# Side-chain substitutions in a minibinder against aspartyl-tRNA amidotransferase

The target is an aspartyl-tRNA amidotransferase from candidate-phyla bacteria, possibly a single domain of it.

Target sequence: MSLLETLRIDMKTAIKAGNTDIVQILKIVLATIQNAQISSDKELTDTDIQKILRKETNKIEDSISQYSKMGRKDLVKSEKKDLEIMRKYLPELMNDKEIKEVVSKKITQLGVKDIKEIGKVMGVVMKELNGKADGNSVRNIVQEMLNNG

Starting binder sequence: MSRRFGYRYYRYAAAIRLLQDFSDSRYAQRYADLLQFAVDEGDEERAEELFDRALEVLSALVAASGDDGGPSLTPDDFRRFFEEDEERYLSQ

A model of the two together, with the target as the first chain:
Amino acid sequence: MSLLETLRIDMKTAIKAGNTDIVQILKIVLATIQNAQISSDKELTDTDIQKILRKETNKIEDSISQYSKMGRKDLVKSEKKDLEIMRKYLPELMNDKEIKEVVSKKITQLGVKDIKEIGKVMGVVMKELNGKADGNSVRNIVQEMLNNG
Amino acid sequence: MSRRFGYRYYRYAAAIRLLQDFSDSRYAQRYADLLQFAVDEGDEERAEELFDRALEVLSALVAASGDDGGPSLTPDDFRRFFEEDEERYLSQ
């Protein structure tokens, strides 16, 4: 079952259950996906939709940061609930240990040992980990491994 | 004063007001709050980024309401709307 179908089914379920928090989020998510599909020449894949959902969660995380600066703990709490709903549809981001395992394999496969070649490593690693890991975490780990190696 | 943004201030204020009209949408209120906060701090780059996001949010909000007979509106449609409103203000 596709991610889009899952979102649509969960929206219908939330409407029947009267869960307005979930309905509000999924309405916007589905509309955003529809707008992106209209702009695309091809059918959006689950990976494409995951990227859209990831962008939306990044926006929620940004609002949490801003509401914290404003001293609005009530709005931070509300935004964190929205974030939890969105996480259901996204794979967990890889932790540093998992990222290190992938990076180590790619460094070995590429035969790279010099920090001067970090771009070569980042290109290959980010292509494989696209959407699965925090980009800054990946870069920091690659730098650490190339410097210690 | 809020004049740091020049004439772009008017489009941000208009977008904030329109987002606030979606009073039942936490999503709309989020972006109204964030854009207003960026404007109040004079953060020009952040305000323009949030304005672009507001155009997308407004388009999505209208699309979510589309079965009520309203026409579909793109982010570019909203941009043109705010730019025309701004021009009317500047021509006084």

All structures here are computed rather than measured, so every effect on binding is a prediction.

## 1. R26→Q + D33→S + F37→L

R26→Q + D33→S + F37→L seems to diminish predicted affinity relative to the starting binder, the initial working design. The substitutions remove charge and an aromatic ring from binder helix 2. Neither sequence docks in a reliable position, so contacts cannot explain the loss.

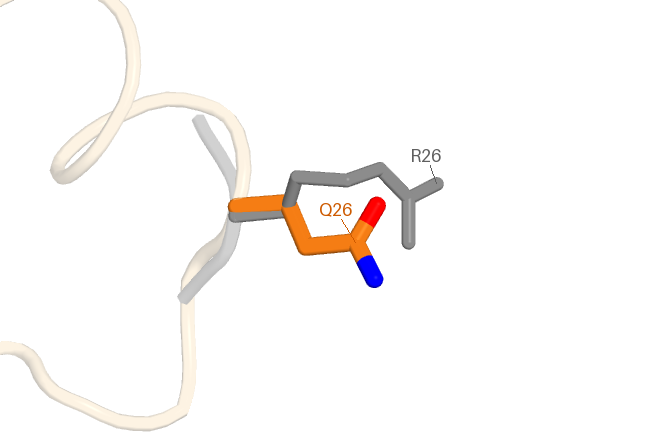
R26→Q, with the old binder overlaid on the new pose and no target residue in range; close-ups show old side chains gray, new ones orange and target residues blue. These views use one predicted model apiece and draw its polar contacts as dashes; some don't hold up in repeat predictions, and the text doesn't count them.

## 2. R26→V + L61→M

Carrying R26→V + L61→M, the binder is impaired in predicted binding. Helix 2 gains a β-branched valine, generally a poorer helix former than arginine, and helix 3 a flexible methionine. The placement remains too uncertain to assign a cause.

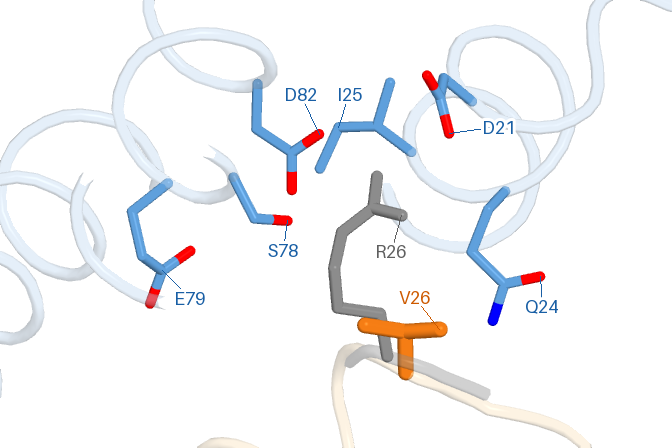
R26→V near target D21, Q24, I25, E79 and D82.

## 3. R26→M + F37→Y

R26→M + F37→Y probably leaves the binder holding the target less tightly in the model. Methionine keeps much of arginine's length without its charge, and tyrosine adds a hydroxyl to the ring. Neither has an identifiable partner.

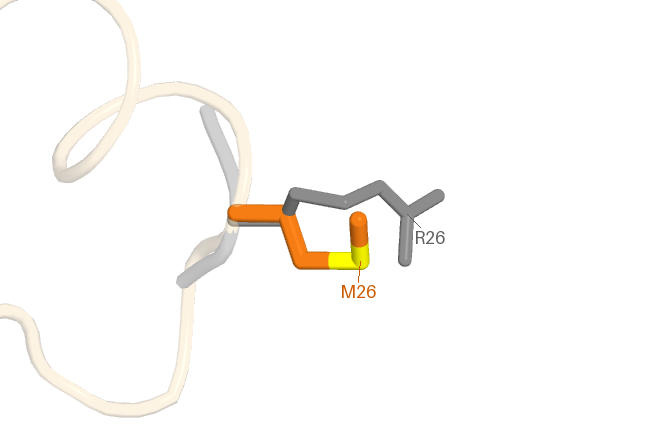
R26→M, with the old binder overlaid on the new pose and no target residue in range.

## 4. R26→M + R46→A

In simulations, the R26→M + R46→A mutant is predicted to bind less favorably than the working design. Helices 2 and 3 each give up a positive charge, but without a settled binding mode no particular salt bridge can be called lost.

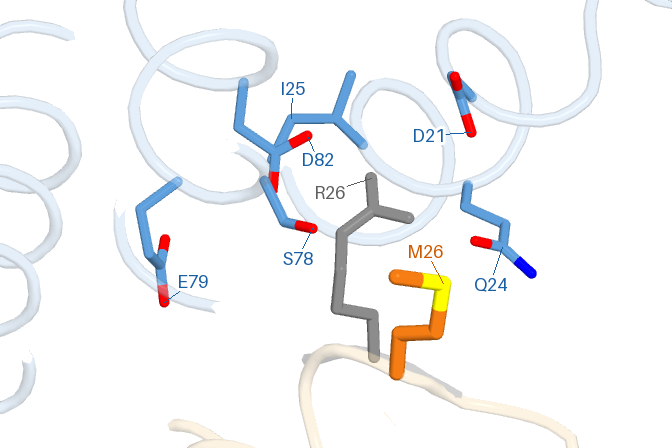
R26→M near target D21, Q24, I25, E79 and D82.

## 5. R30→H + L34→S

The predicted outcome of R30→H + L34→S is a loss of binding. These positions, a turn apart on helix 2, lose reach and hydrophobic surface respectively. Their contacts are unresolved.

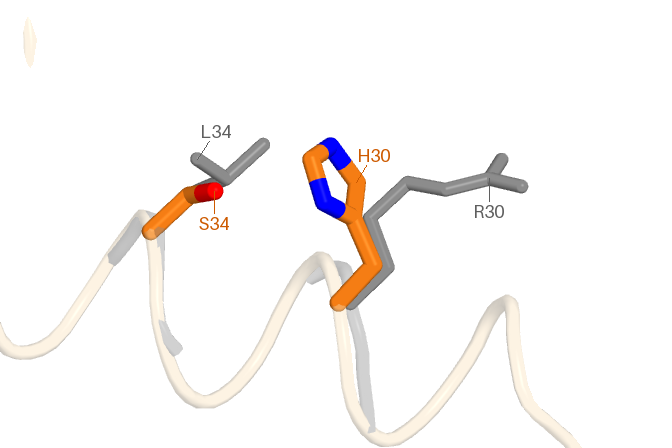
R30→H + L34→S, with the old binder overlaid on the new pose and no target residue in range.

## 6. E56→A + A63→E

As far as computed binding goes, E56→A + A63→E is detrimental. The pair moves a carboxylate two turns along binder helix 3 while preserving net charge. The models offer no dependable interface to account for the result.

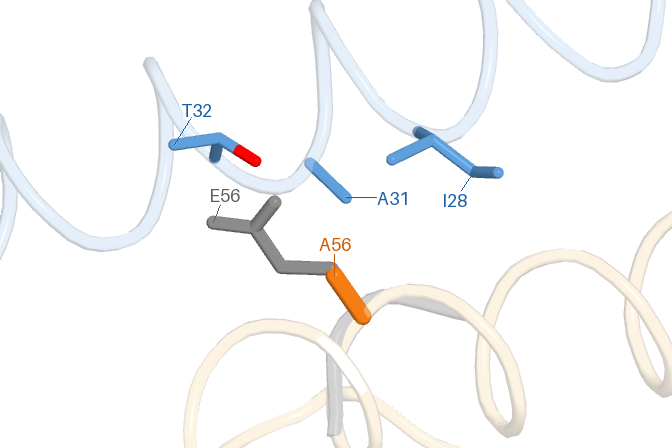
E56→A near target I28, A31 and T32, with the old binder overlaid on the new pose.

## 7. Y27→E + A60→S + A64→F

Y27→E + A60→S + A64→F appears to lower predicted affinity. An acid replaces a ring on helix 2, while helix 3 acquires a hydroxyl and a bulky aromatic group. Docking stays ambiguous, and the effects cannot be separated.

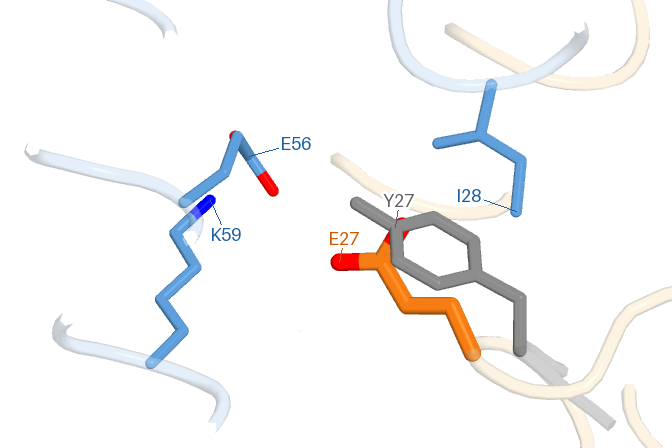
Y27→E near target I28, E56 and K59.

## 8. R26→Q + L61→V

With R26→Q + L61→V, the binder's modelled binding is impaired. Every mutant so far that neutralizes binder R26 has fared worse, which may mean its charge is useful, although each also carries other substitutions and none docks convincingly.

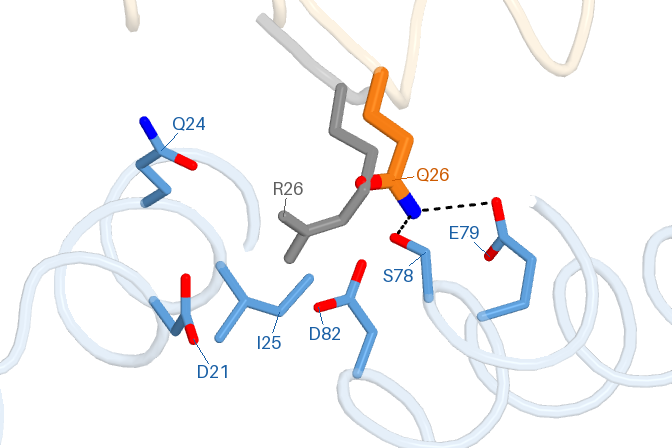
R26→Q near target D21, Q24, I25, E79 and D82.

## 9. F37→M + L61→P

F37→M + L61→P is expected to leave the binder more loosely bound. Helix 2 loses a ring, and proline, which lacks a backbone amide hydrogen, could distort helix 3. No trustworthy contacts are available to test this inference.

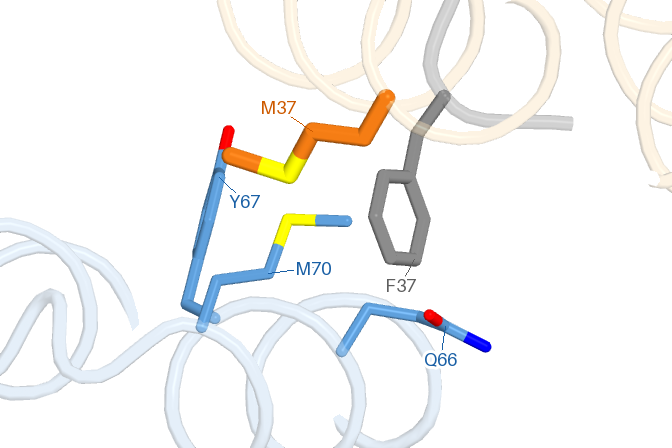
F37→M near target Q66, Y67 and M70.

## 10. Y27→E + R46→Q

The Y27→E + R46→Q mutant is computed to bind less favorably than the working design, still the starting sequence. Both substitutions make the binder more negative, but its position on the target is again undetermined.

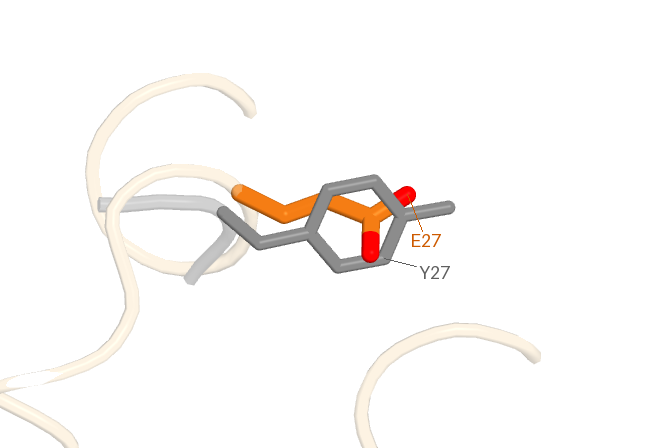
Y27→E, with the old binder overlaid on the new pose and no target residue in range.

## 11. Q29→R + L50→F

The computed outcome of Q29→R + L50→F is a large gain in binding. Where the starting binder has no defined placement, this mutant adopts one. Binder F50, on helix 3, rests against target Q66, while R29, on helix 2, only grazes target Y67. The broad ring may suit the glutamine's exposed side chain better than leucine does, though neither substitution is tested alone. Both enter the working design.

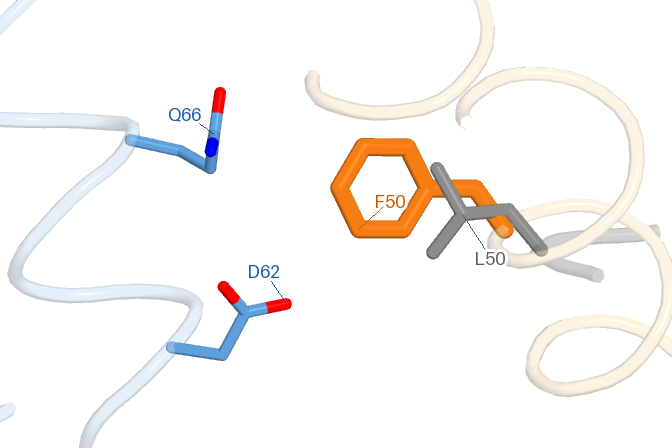
L50→F beside target D62 and Q66.

## 12. D24→E + S59→A + D76→A

For predicted binding, D24→E + S59→A + D76→A is detrimental. In a binder loop, D24 makes a backbone hydrogen bond with target Q24, which E24 merely brushes. On helix 3, alanine cannot reproduce the hydrogen bond from binder S59 to target N35. Position 76, on helix 4, has no persistent target contact in either form. The lost hydrogen bonds are a plausible cause, and the working design is retained.

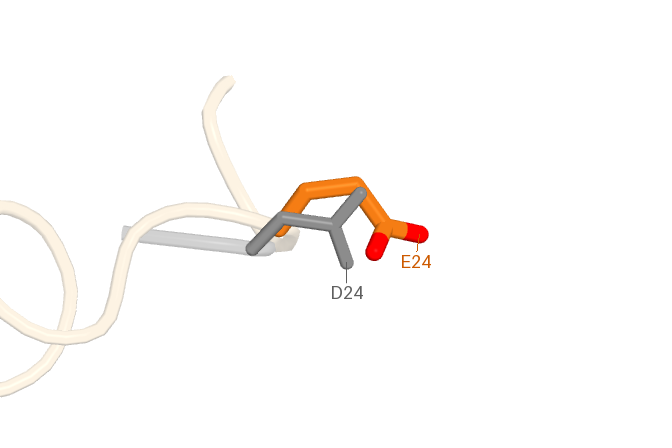
D24→E, with no target residue in range.

## 13. E49→R + R53→Y

E49→R + R53→Y seems to enhance modelled affinity. Both positions face target D62 from helix 3. Binder E49 holds a like charge close to this aspartate, whereas R49 forms a salt bridge with it. Y53 gives up the arginine's salt bridge to D62, but lies against and hydrogen-bonds to that residue while keeping contact with target K59. The pair probably helps by removing a repulsion while still supplying D62 with a positive partner.

Nearby, binder R46 leaves D62 for target Q66, approaching the like charge of target K69, which now pairs with binder E41. Both substitutions are carried forward.

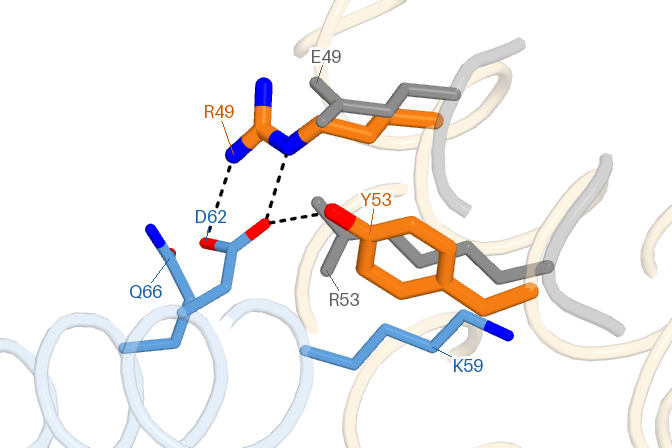
E49→R + R53→Y beside target K59, D62 and Q66.

## 14. D21→R + R46→Y + A64→L

Carrying D21→R + R46→Y + A64→L, the binder is improved in predicted binding. On helix 3, Y46 forfeits the arginine's hydrogen bond to target Q66, but covers both D62 and Q66 and removes the positive charge near K69. Binder L64 extends the alanine's contact with target K27 to A31. Position 21, on helix 1, stays clear of the target.

Elsewhere, binder Y27 gains contact with target Q24 and a hydrogen bond to the I25 backbone, and binder F37 reaches target K69. Binder D24 and R26 lose backbone hydrogen bonds with Q24, and R26 its salt bridge to target D21. Fuller packing and reduced repulsion may outweigh these losses. All three substitutions join the working design.

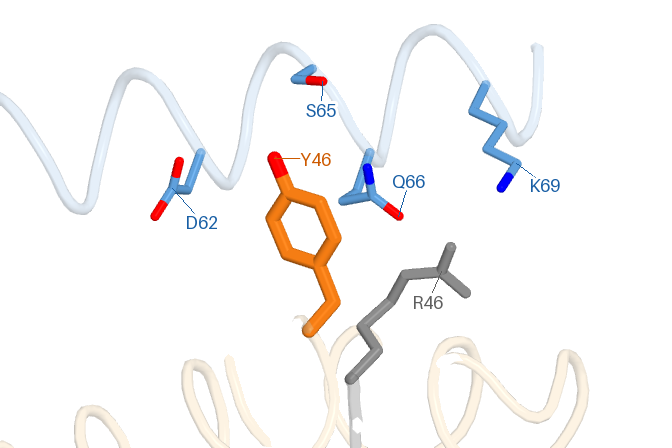
R46→Y beside target D62, S65, Q66 and K69.

## 15. F37→Y + Y46→T + S59→A

F37→Y + Y46→T + S59→A probably leaves the modelled binder attached about as tightly. Binder Y37 keeps target M70 but loses K69, the short T46 scarcely reaches target Q66, and A59 retains only the backbone hydrogen bond to target N35. Compensation may come from binder R26 regaining its salt bridge to target D21, and from binder R49 and S72 settling against target D62 and I38. The tolerance of A59 suggests that it does not alone explain the loss in mutant 12. The working design stands.

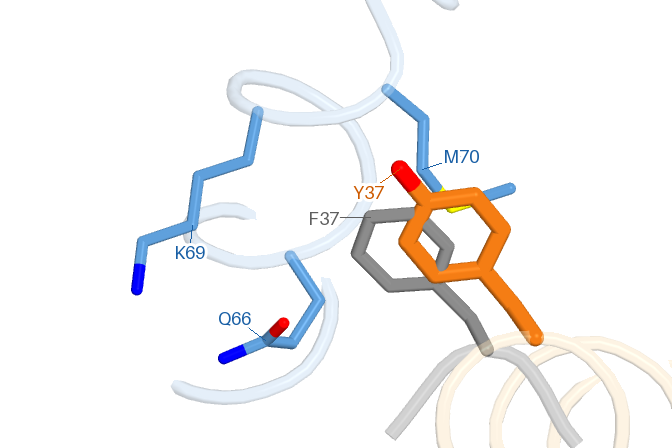
F37→Y beside target Q66, K69 and M70.

## 16. Y27→I + R30→N + E56→L

In simulations, the Y27→I + R30→N + E56→L mutant shows less favorable predicted binding than the working design. Binder I27 still meets target I25 and I28, but loses Q24 and the hydrogen bond to the I25 backbone. N30 hydrogen-bonds to target Y67 and E79, yet cannot replace the arginine's salt bridges to E79 and D82. Binder L56 escapes repulsion from target E56 at the cost of salt bridges to target K55 and K59. The lost charge pairs are a likely cause, and the mutant is set aside.

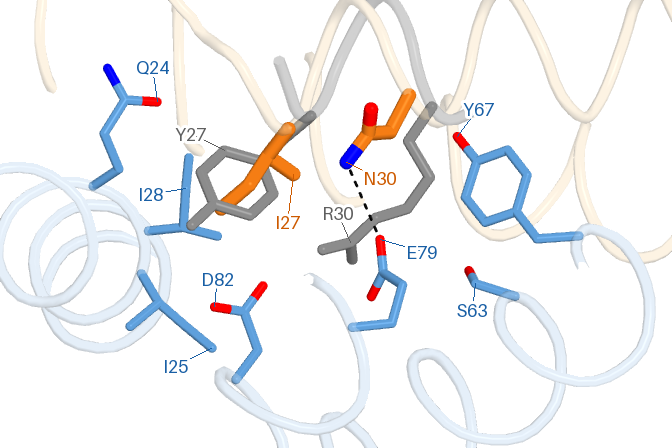
Y27→I + R30→N beside target Q24, I25, I28, Y67, E79 and D82.

## 17. Y27→F + Y31→P + R49→Q

The predicted outcome of Y27→F + Y31→P + R49→Q is no real change in binding. Binder F27 preserves contact with target Q24, I25 and I28, suggesting that the ring matters more than its hydroxyl. Proline at 31 removes only marginal contacts with target K59 and S63. Binder Q49 exchanges the D62 salt bridge for a hydrogen bond to K59, without restoring the original repulsion. Binder R30 gains a salt bridge with target E56, perhaps offsetting packing lost by binder L34 and F37. The working design is kept.

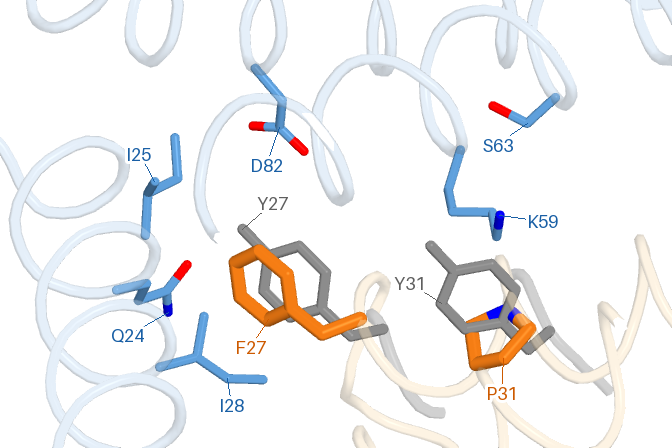
Y27→F + Y31→P beside target Q24, I25, I28, K59 and S63.

## What the predictions favor

The best design is mutant 14, which carries D21→R + Q29→R + R46→Y + E49→R + L50→F + R53→Y + A64→L. It has a well-defined modelled interface and is predicted to bind far better than the start.

Final binder sequence: MSRRFGYRYYRYAAAIRLLQRFSDSRYARRYADLLQFAVDEGDEEYAERFFDYALEVLSALVALSGDDGGPSLTPDDFRRFFEEDEERYLSQ

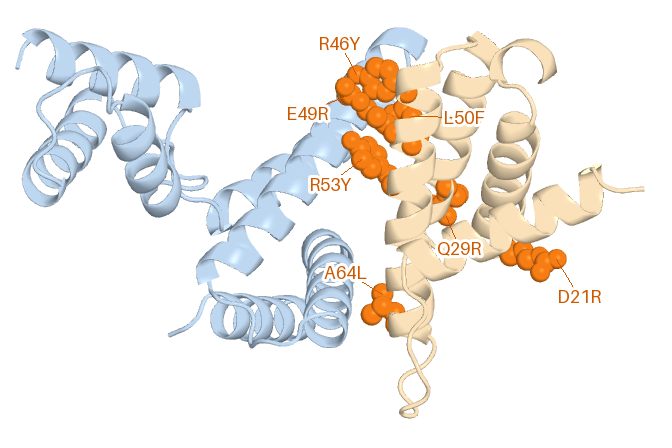
The final complex, with the target pale blue, the binder pale orange and side chains that differ from the start as orange spheres.

Binder helices 2 and 3 carry the interface. On helix 2, the predictions favor an aromatic ring at 27 over target Q24, I25 and I28, and arginines at 26 and 30 toward the acidic patch of target E79 and D82. Binder L34 and F37 supply nonpolar surface against target S63, Y67, K69 and M70.

On helix 3, they favor aromatics at 50 and 53 along target K59, D62 and Q66, with arginine or a neutral amide at 49. Tyrosine suits 46, although threonine is tolerated in combination. Binder E56 pairs with target K55 and K59, S59 hydrogen-bonds to target N35, and leucines at 61 and 64 cover target K27, I28 and A31.

The models argue against an acid facing target D62, against stripping the charges from binder 30 and 56 together, and more tentatively against a positive charge beside target K69. Because every mutant combines substitutions, each single-position preference remains an inference.